# An antibody interface on molybdopterin-guanine dinucleotide biosynthesis protein B

The surface covered by this antibody Fv consisted mainly of two helical stretches and the loops beside them. It belonged to molybdopterin-guanine dinucleotide biosynthesis protein B from an uncultured Oscillibacter species. Nothing was tested at the bench: all structures and effects on binding are model predictions.

Target sequence: MAEVYVFAAWSGTGKTAYLEKLIFCLGQLGLTAAVVKHDVHGLALDRPGKDSRRLFQAGAEATAVVCGGEVLLHRRDEPTLEEVLALLPPADLVLVEGFKASCYPKIAIYRAASGKPLAAEPEECLAVVTDTVLDVSCPQFPLDEPAALAAFLAARHSGG

Starting antibody: VH: EVQLQQSGPGLVKPSQTLSLTCAISGDSITALLASWNWIRQSPSRGLEWLGRTLVYSGERNDYAVSVKSRITINPDTSKNQFSLQLNSVTPEDTAVYYCARAALEVLGNGGVAHSDVWGQGTMVTVSS VL: QAVVTQPASVSGSPGQSITISCTGTSSNPLIIEYISWYQQHPGKAPKLIIYEVSKRPSGISYRFSGSKSGNTASLTISGLQAEDEANYYCSSFDRGQSFGGGTKVTVL

Predicted structure:
Amino acid sequence: MAEVYVFAAWSGTGKTAYLEKLIFCLGQLGLTAAVVKHDVHGLALDRPGKDSRRLFQAGAEATAVVCGGEVLLHRRDEPTLEEVLALLPPADLVLVEGFKASCYPKIAIYRAASGKPLAAEPEECLAVVTDTVLDVSCPQFPLDEPAALAAFLAARHSGG
Amino acid sequence: EVQLQQSGPGLVKPSQTLSLTCAISGDSITALLASWNWIRQSPSRGLEWLGRTLVYSGERNDYAVSVKSRITINPDTSKNQFSLQLNSVTPEDTAVYYCARAALEVLGNGGVAHSDVWGQGTMVTVSS
Amino acid sequence: QAVVTQPASVSGSPGQSITISCTGTSSNPLIIEYISWYQQHPGKAPKLIIYEVSKRPSGISYRFSGSKSGNTASLTISGLQAEDEANYYCSSFDRGQSFGGGTKVTVL
């Protein structure tokens, strides 16, 4: 059964770079991860000359590109988070960027140099990832040690 | 002091199944965040990871692509050991075979997977 | 799957420092973030000497140190001694484990 975690962070905190390392660490621990990203600025698939993009712009309901062990599906839809989760292949964990109103456990990423407050209420957080000690009651993990959070998530997954 | 003791035949005929066993002492095969690995070494290919089992996470197995169609790794929790079976062997499977534990640190300063305890090695020759 | 490369051999005189490089593919720079190093004497199993680029397991001499820069990890052996003559392998562990081709260290 997939466990879903919502990552909350302001832009400029290095969320994407952190998640890249986290996913790598989860794989070292034998766990699979899928990612859902809510991008409110639209999909930036701006590659001139691409046949699939041209066909989609011409009004195709969907395009699918299959290449070398990968598939890219591009379709017109406005799904809920639950609808997106139902489309994902089996994974041990799903890491979600966005969908801040969801009911899933939340992990906030904080960088003091960003100048911004914690991106979620401390009471909502399962854990925080941070480069300084915060005044919160949930577990805190170093921003520069993604393996620490990976081990925490792996232990939760095993313990059920 | 964790120790890994290997056993199994050192000579296997082509097309047969190579079968080795690794017995664990000083630790449990069910240890949290530990994986149990088979690695082989030959002059032509050097060190080559074959696969692992992660018993703590529901007996999950990962296998190297090069052997995935021929390999099985089986944990035996009652005997605290794990085995390797490699089917349809050829002379190119001639190697020294090692079992190894990959230590997975749980606390926040730790690294992830590294093979920290190795068995003594078993020379397996595939020859008619 | 990670691809790492090492020089085939490195030599030095007793008391010198030597460095062994381990270069990864630029397509996944995370491979170098968690490099381990193994020492293997003839007829023996490999022995872990460095993990997570620069960490030493208990019982490993401070003469062994690890570092990384860009897409290359390095093992440095300072104060070279006769018993350091061995093969050295770098390794990365993602979903499986990858090993470099090994570097034979000769003490002159």

Residues are numbered sequentially along each chain, not by an antibody convention. The target's first helix displayed K21, F24, C25, G27, Q28 and L29, and ended in a loop at G30, near the acidic D92. The second, alanine-rich helix included A147 through S158, with E145 just before it. The light chain covered the face around F24, while the heavy chain gripped the helix end. Each design was compared with the current lead, initially the starting antibody.

## The first helix and its surroundings

Heavy-chain N109→Y + light-chain Y34→F scored about level with the current lead and was not retained. The asparagine had only grazed target E145, whereas tyrosine lay against target P142 and A148. Light-chain F34 covered target F24 and C25 without needing the hydroxyl. Light-chain F93 gained contact with target Q28, but light-chain D94 lost its backbone hydrogen bond to that residue, so gains and losses may have cancelled.

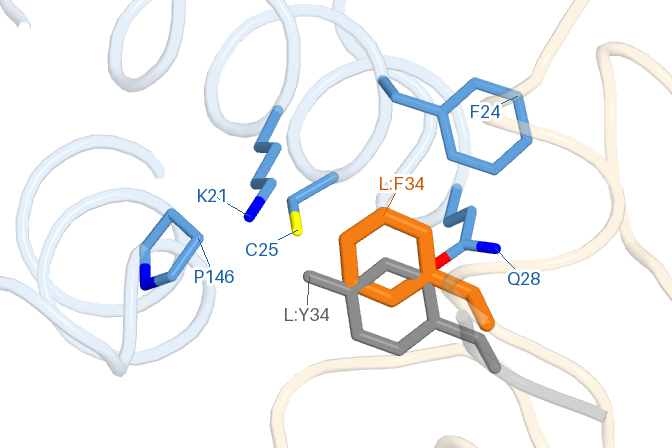
Light-chain Y34→F near target F24 and C25, with the old side chain gray, the new one orange and target residues blue. In every panel, a dashed line is a polar contact in that particular model; the text counts only contacts that most of the models share.

With heavy-chain Y56→Q + light-chain L30→M + light-chain D94→S, the modelled interaction became far weaker, and no reliable binding arrangement emerged. The tyrosine had hydrogen-bonded to the backbone of target L29, the leucine had rested on target K21 and F24, and the aspartate had also touched F24. Flexible or shorter replacements may have loosened both sides of the grip.

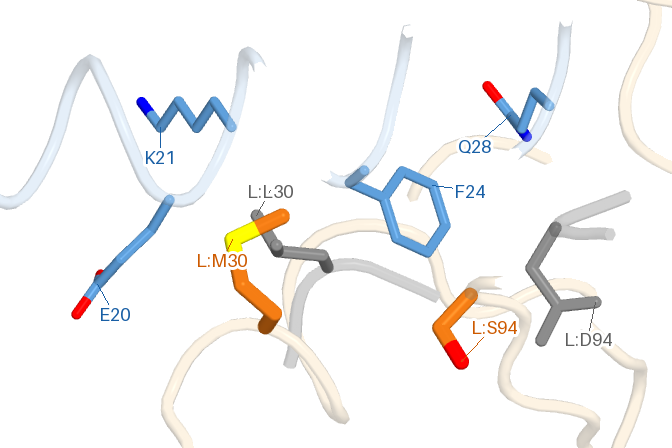
Light-chain L30→M + D94→S beside target K21, F24 and Q28.

Heavy-chain R60→N + light-chain I31→L was predicted to bind worse. Arginine had formed a salt bridge with target D92 and a hydrogen bond to the backbone of target G30; the shorter, neutral asparagine only hydrogen-bonded to D92. The new leucine sat more closely against target F24, and other contacts appeared, but these apparently did not repay the loss of charge and reach.

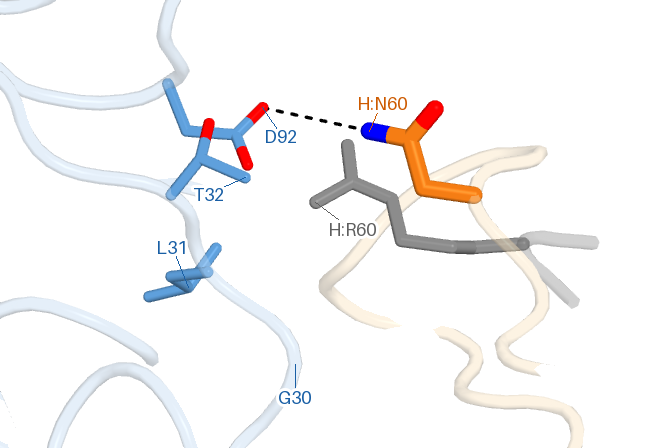
Heavy-chain R60→N near target G30 and D92.

Light-chain F93→A alone scored far below the current lead, leaving the complex uncertain. This residue had hydrogen-bonded to target Q28 through its own backbone, which alanine could in principle also do. The ring therefore probably supplied something more, perhaps packing that held CDR-L3 in position.

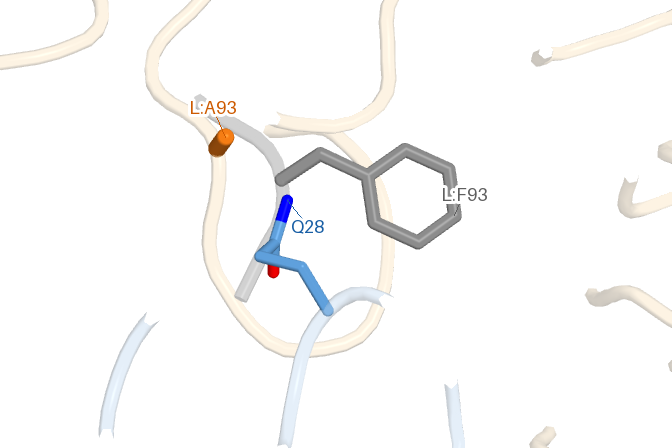
Light-chain F93→A beside target Q28.

## CDR-H3 near the second helix

Heavy-chain G108→P was predicted to bind better and became the current lead. Glycine had brushed target E145 and A148, yet proline made no persistent target contact. Elsewhere, heavy-chain V112 reached A148 and light-chain K55 formed a salt bridge with E145. These gains came despite light-chain E52 approaching the like-charged E145 and light-chain D94 losing its backbone bond to target Q28. Because proline restricts the backbone, the benefit plausibly came from shaping the loop.

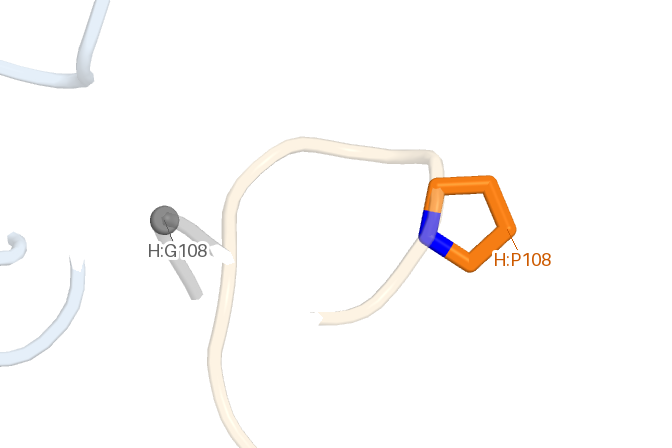
Heavy-chain G108→P, with the old binder laid onto the new pose and no target residue close enough to be drawn.

## CDR-H2 and the light-chain face

Heavy-chain L54→W + light-chain L30→W + light-chain F93→Y was far inferior by the score. The model could not place this antibody with confidence. The original side chains had lain, respectively, against target G30, the E20/K21/F24 patch and Q28. Enlarging all of them may have crowded the interface, although no single substitution could be blamed.

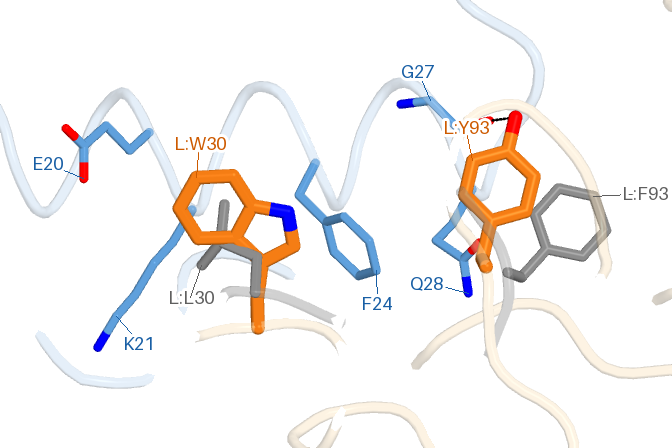
Light-chain F93→Y + L30→W near target K21, F24, G27 and Q28.

Heavy-chain L54→A + light-chain I31→D also scored far below the current lead, with no dependable docking geometry. Alanine shortened the side chain covering target G30, and aspartate put a charge where isoleucine had met target F24. Either could have removed useful nonpolar contact.

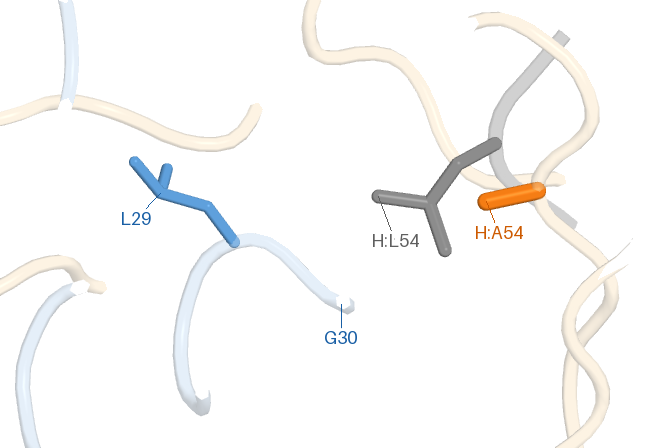
Heavy-chain L54→A beside target L29 and G30.

For heavy-chain R52→M + heavy-chain Y56→V + light-chain Y34→R, predicted binding was much worse and the orientation unresolved. The original arginine and tyrosine had hydrogen-bonded to the backbone of target G27, Q28 and L29. A helix end exposes carbonyl oxygens that welcome such donors, which methionine and valine side chains lack. The new arginine also brought charge toward the nonpolar target F24 and C25.

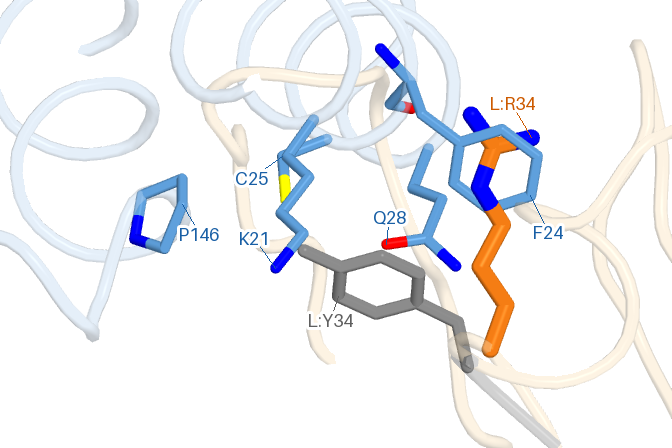
Light-chain Y34→R near target F24 and C25, with the variant laid onto the earlier design's pose.

Heavy-chain L54→F + heavy-chain S57→R + light-chain Y34→D made the modelled interaction far weaker, and no trustworthy complex was obtained. The leucine had touched target G30, while the serine had lacked a lasting contact. Exchanging the ring over target F24 and C25 for a small acid was a plausible cause, but the other substitutions were not tested separately.

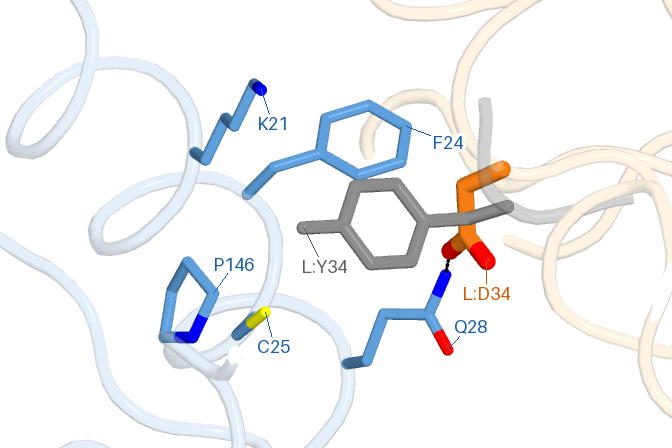
Light-chain Y34→D near target F24 and C25.

Heavy-chain A102→S + light-chain Y34→F scored above the current lead and replaced it. Neither alanine nor serine held a target contact. Phenylalanine kept target F24 and C25 and added K21, while light-chain E52 no longer sat close to target E145. A wholly nonpolar ring may have suited this patch, but the same substitution had earlier appeared in a design with no net gain, so it could not take sole credit.

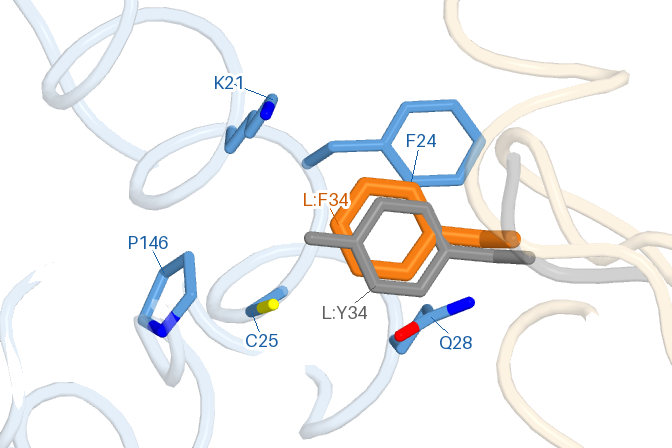
Light-chain Y34→F against target K21, F24 and C25.

## The heavy chain across both helices

Heavy-chain L33→D + heavy-chain L54→T + light-chain D94→L was predicted to bind far worse, with its placement in doubt. The leucines had covered target A151 and G30, and the aspartate had touched target F24. An alanine surface offers no partner for a buried charge, so the new acid may have been costly, as may the smaller, more polar threonine.

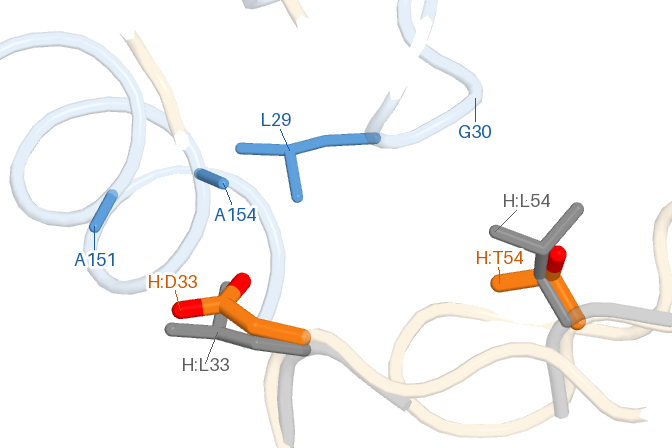
Heavy-chain L33→D + L54→T near target G30 and A151, with the variant laid onto the earlier design's pose.

Heavy-chain L33→Y + heavy-chain Y56→R + light-chain N28→T was likewise much inferior by the score and yielded no credible arrangement. Tyrosine may have been too bulky against target A151, and arginine may not have reproduced the bond to the target L29 backbone. The asparagine had only skimmed target F24.

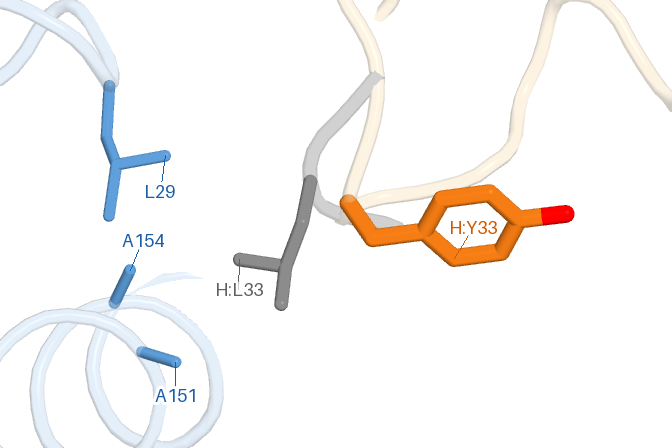
Heavy-chain L33→Y near target L29, A151 and A154, with the variant laid onto the earlier design's pose.

Heavy-chain Y56→N alone weakened the modelled interaction. The hydrogen bond to the target L29 backbone disappeared, and the asparagine instead bonded to target S158 through its own backbone. Together with the earlier replacements here, this suggested that tyrosine's reach and rigid presentation of a donor mattered more than polarity alone.

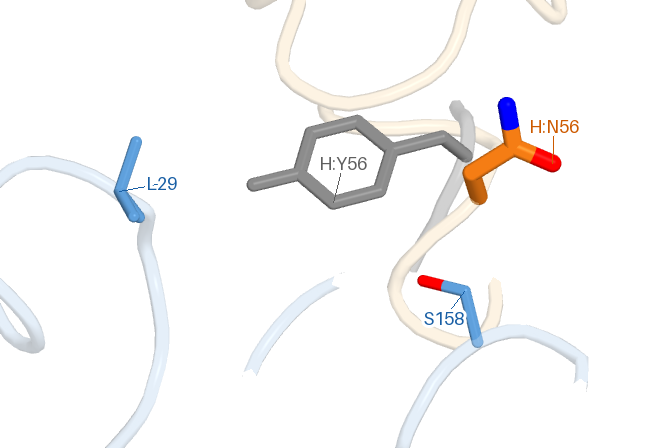
Heavy-chain Y56→N near target L29 and S158.

Heavy-chain L54→F + heavy-chain H114→Q + light-chain I35→A was superior by the score and became the current lead. Phenylalanine extended the contact from target G30 to L29. Glutamine hydrogen-bonded to the target Q28 backbone, where histidine had made no stable contact, and light-chain position 35 stayed off the target. Heavy-chain L104 shifted from target L29 to A151, and heavy-chain V112 from target A147 to Q28 and L29. The helix end seemed better enclosed, though the credit could not be divided. Evidently the phenylalanine, earlier part of a much poorer design, could be accommodated.

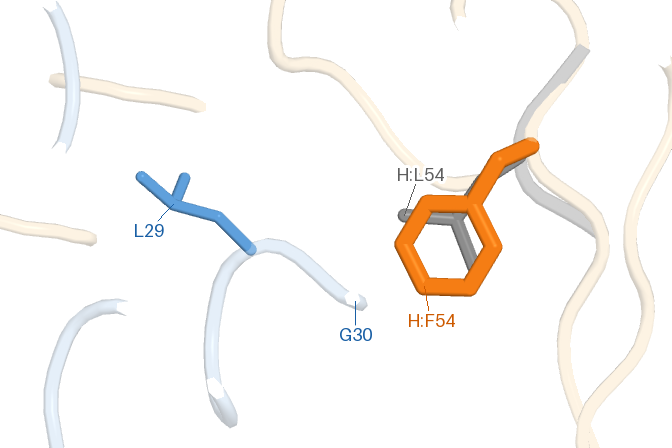
Heavy-chain L54→F against target L29 and G30.

## The margins of the site

Heavy-chain N109→S scored below the current lead. Serine lost the asparagine's slight contact with target E145. The light-chain K55 salt bridge and the heavy-chain L104 contact with target A151 also vanished, although the like-charge approach of light-chain E52 ended and light-chain I31 gained target F24. The asparagine may have helped position its neighbours.

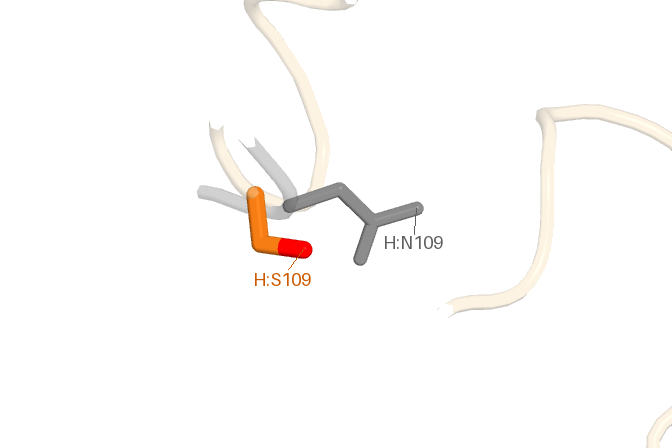
Heavy-chain N109→S, with no target residue close enough to be drawn.

Heavy-chain L33→I + light-chain L30→G + light-chain F34→Y was predicted to bind far worse. Isoleucine kept target A151 but traded A154 for L29. Glycine gave up the leucine's contacts with target E20, K21 and F24, and tyrosine lost K21. Uncovering this helix face was the likeliest cause, though heavy-chain packing also shifted.

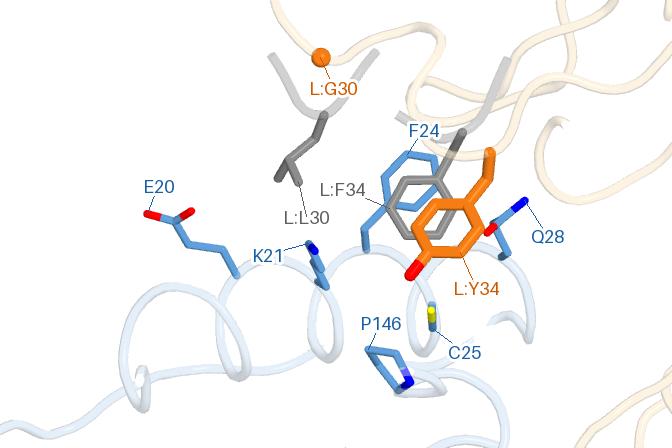
Light-chain F34→Y + L30→G near target E20, K21, F24 and C25.

## The resulting interface

The best design carried heavy-chain L54→F + A102→S + G108→P + H114→Q and light-chain Y34→F + I35→A. It was predicted to bind far better than the starting antibody, with a confidently modelled interface.

Final antibody: VH: EVQLQQSGPGLVKPSQTLSLTCAISGDSITALLASWNWIRQSPSRGLEWLGRTFVYSGERNDYAVSVKSRITINPDTSKNQFSLQLNSVTPEDTAVYYCARSALEVLPNGGVAQSDVWGQGTMVTVSS VL: QAVVTQPASVSGSPGQSITISCTGTSSNPLIIEFASWYQQHPGKAPKLIIYEVSKRPSGISYRFSGSKSGNTASLTISGLQAEDEANYYCSSFDRGQSFGGGTKVTVL

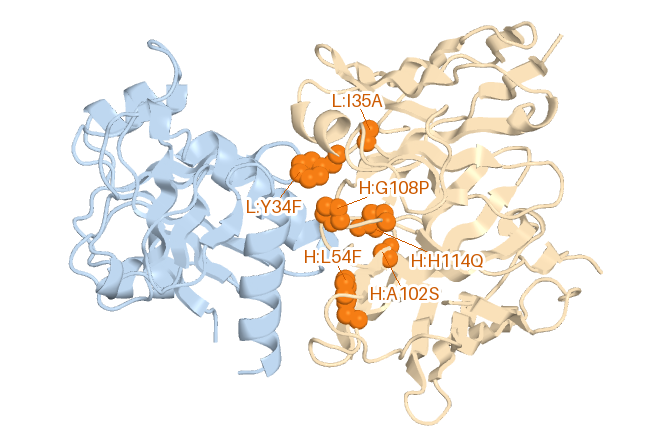
The final complex, with the target pale blue, the binder pale orange and side chains differing from the start shown as orange spheres.

The predictions favored hydrogen-bond donors around the target backbone from G27 to G30, supplied by heavy-chain R52, Y56, R60 and Q114, with R60 also pairing with target D92. They favored nonpolar cover from light-chain L30, F34 and F93 around target F24, heavy-chain F54 and V112 over target L29, and heavy-chain L33 and L104 against target A151. Light-chain E33 and K55 complemented target K21 and E145, and heavy-chain P108 and N109 appeared to help indirectly.

The clearest things to avoid, each shown by a single substitution, were removing the light-chain F93 ring and shortening heavy-chain Y56 or N109. Combined substitutions also argued, less conclusively, against placing charges on the nonpolar patches, stripping away their cover or enlarging several contact residues at once.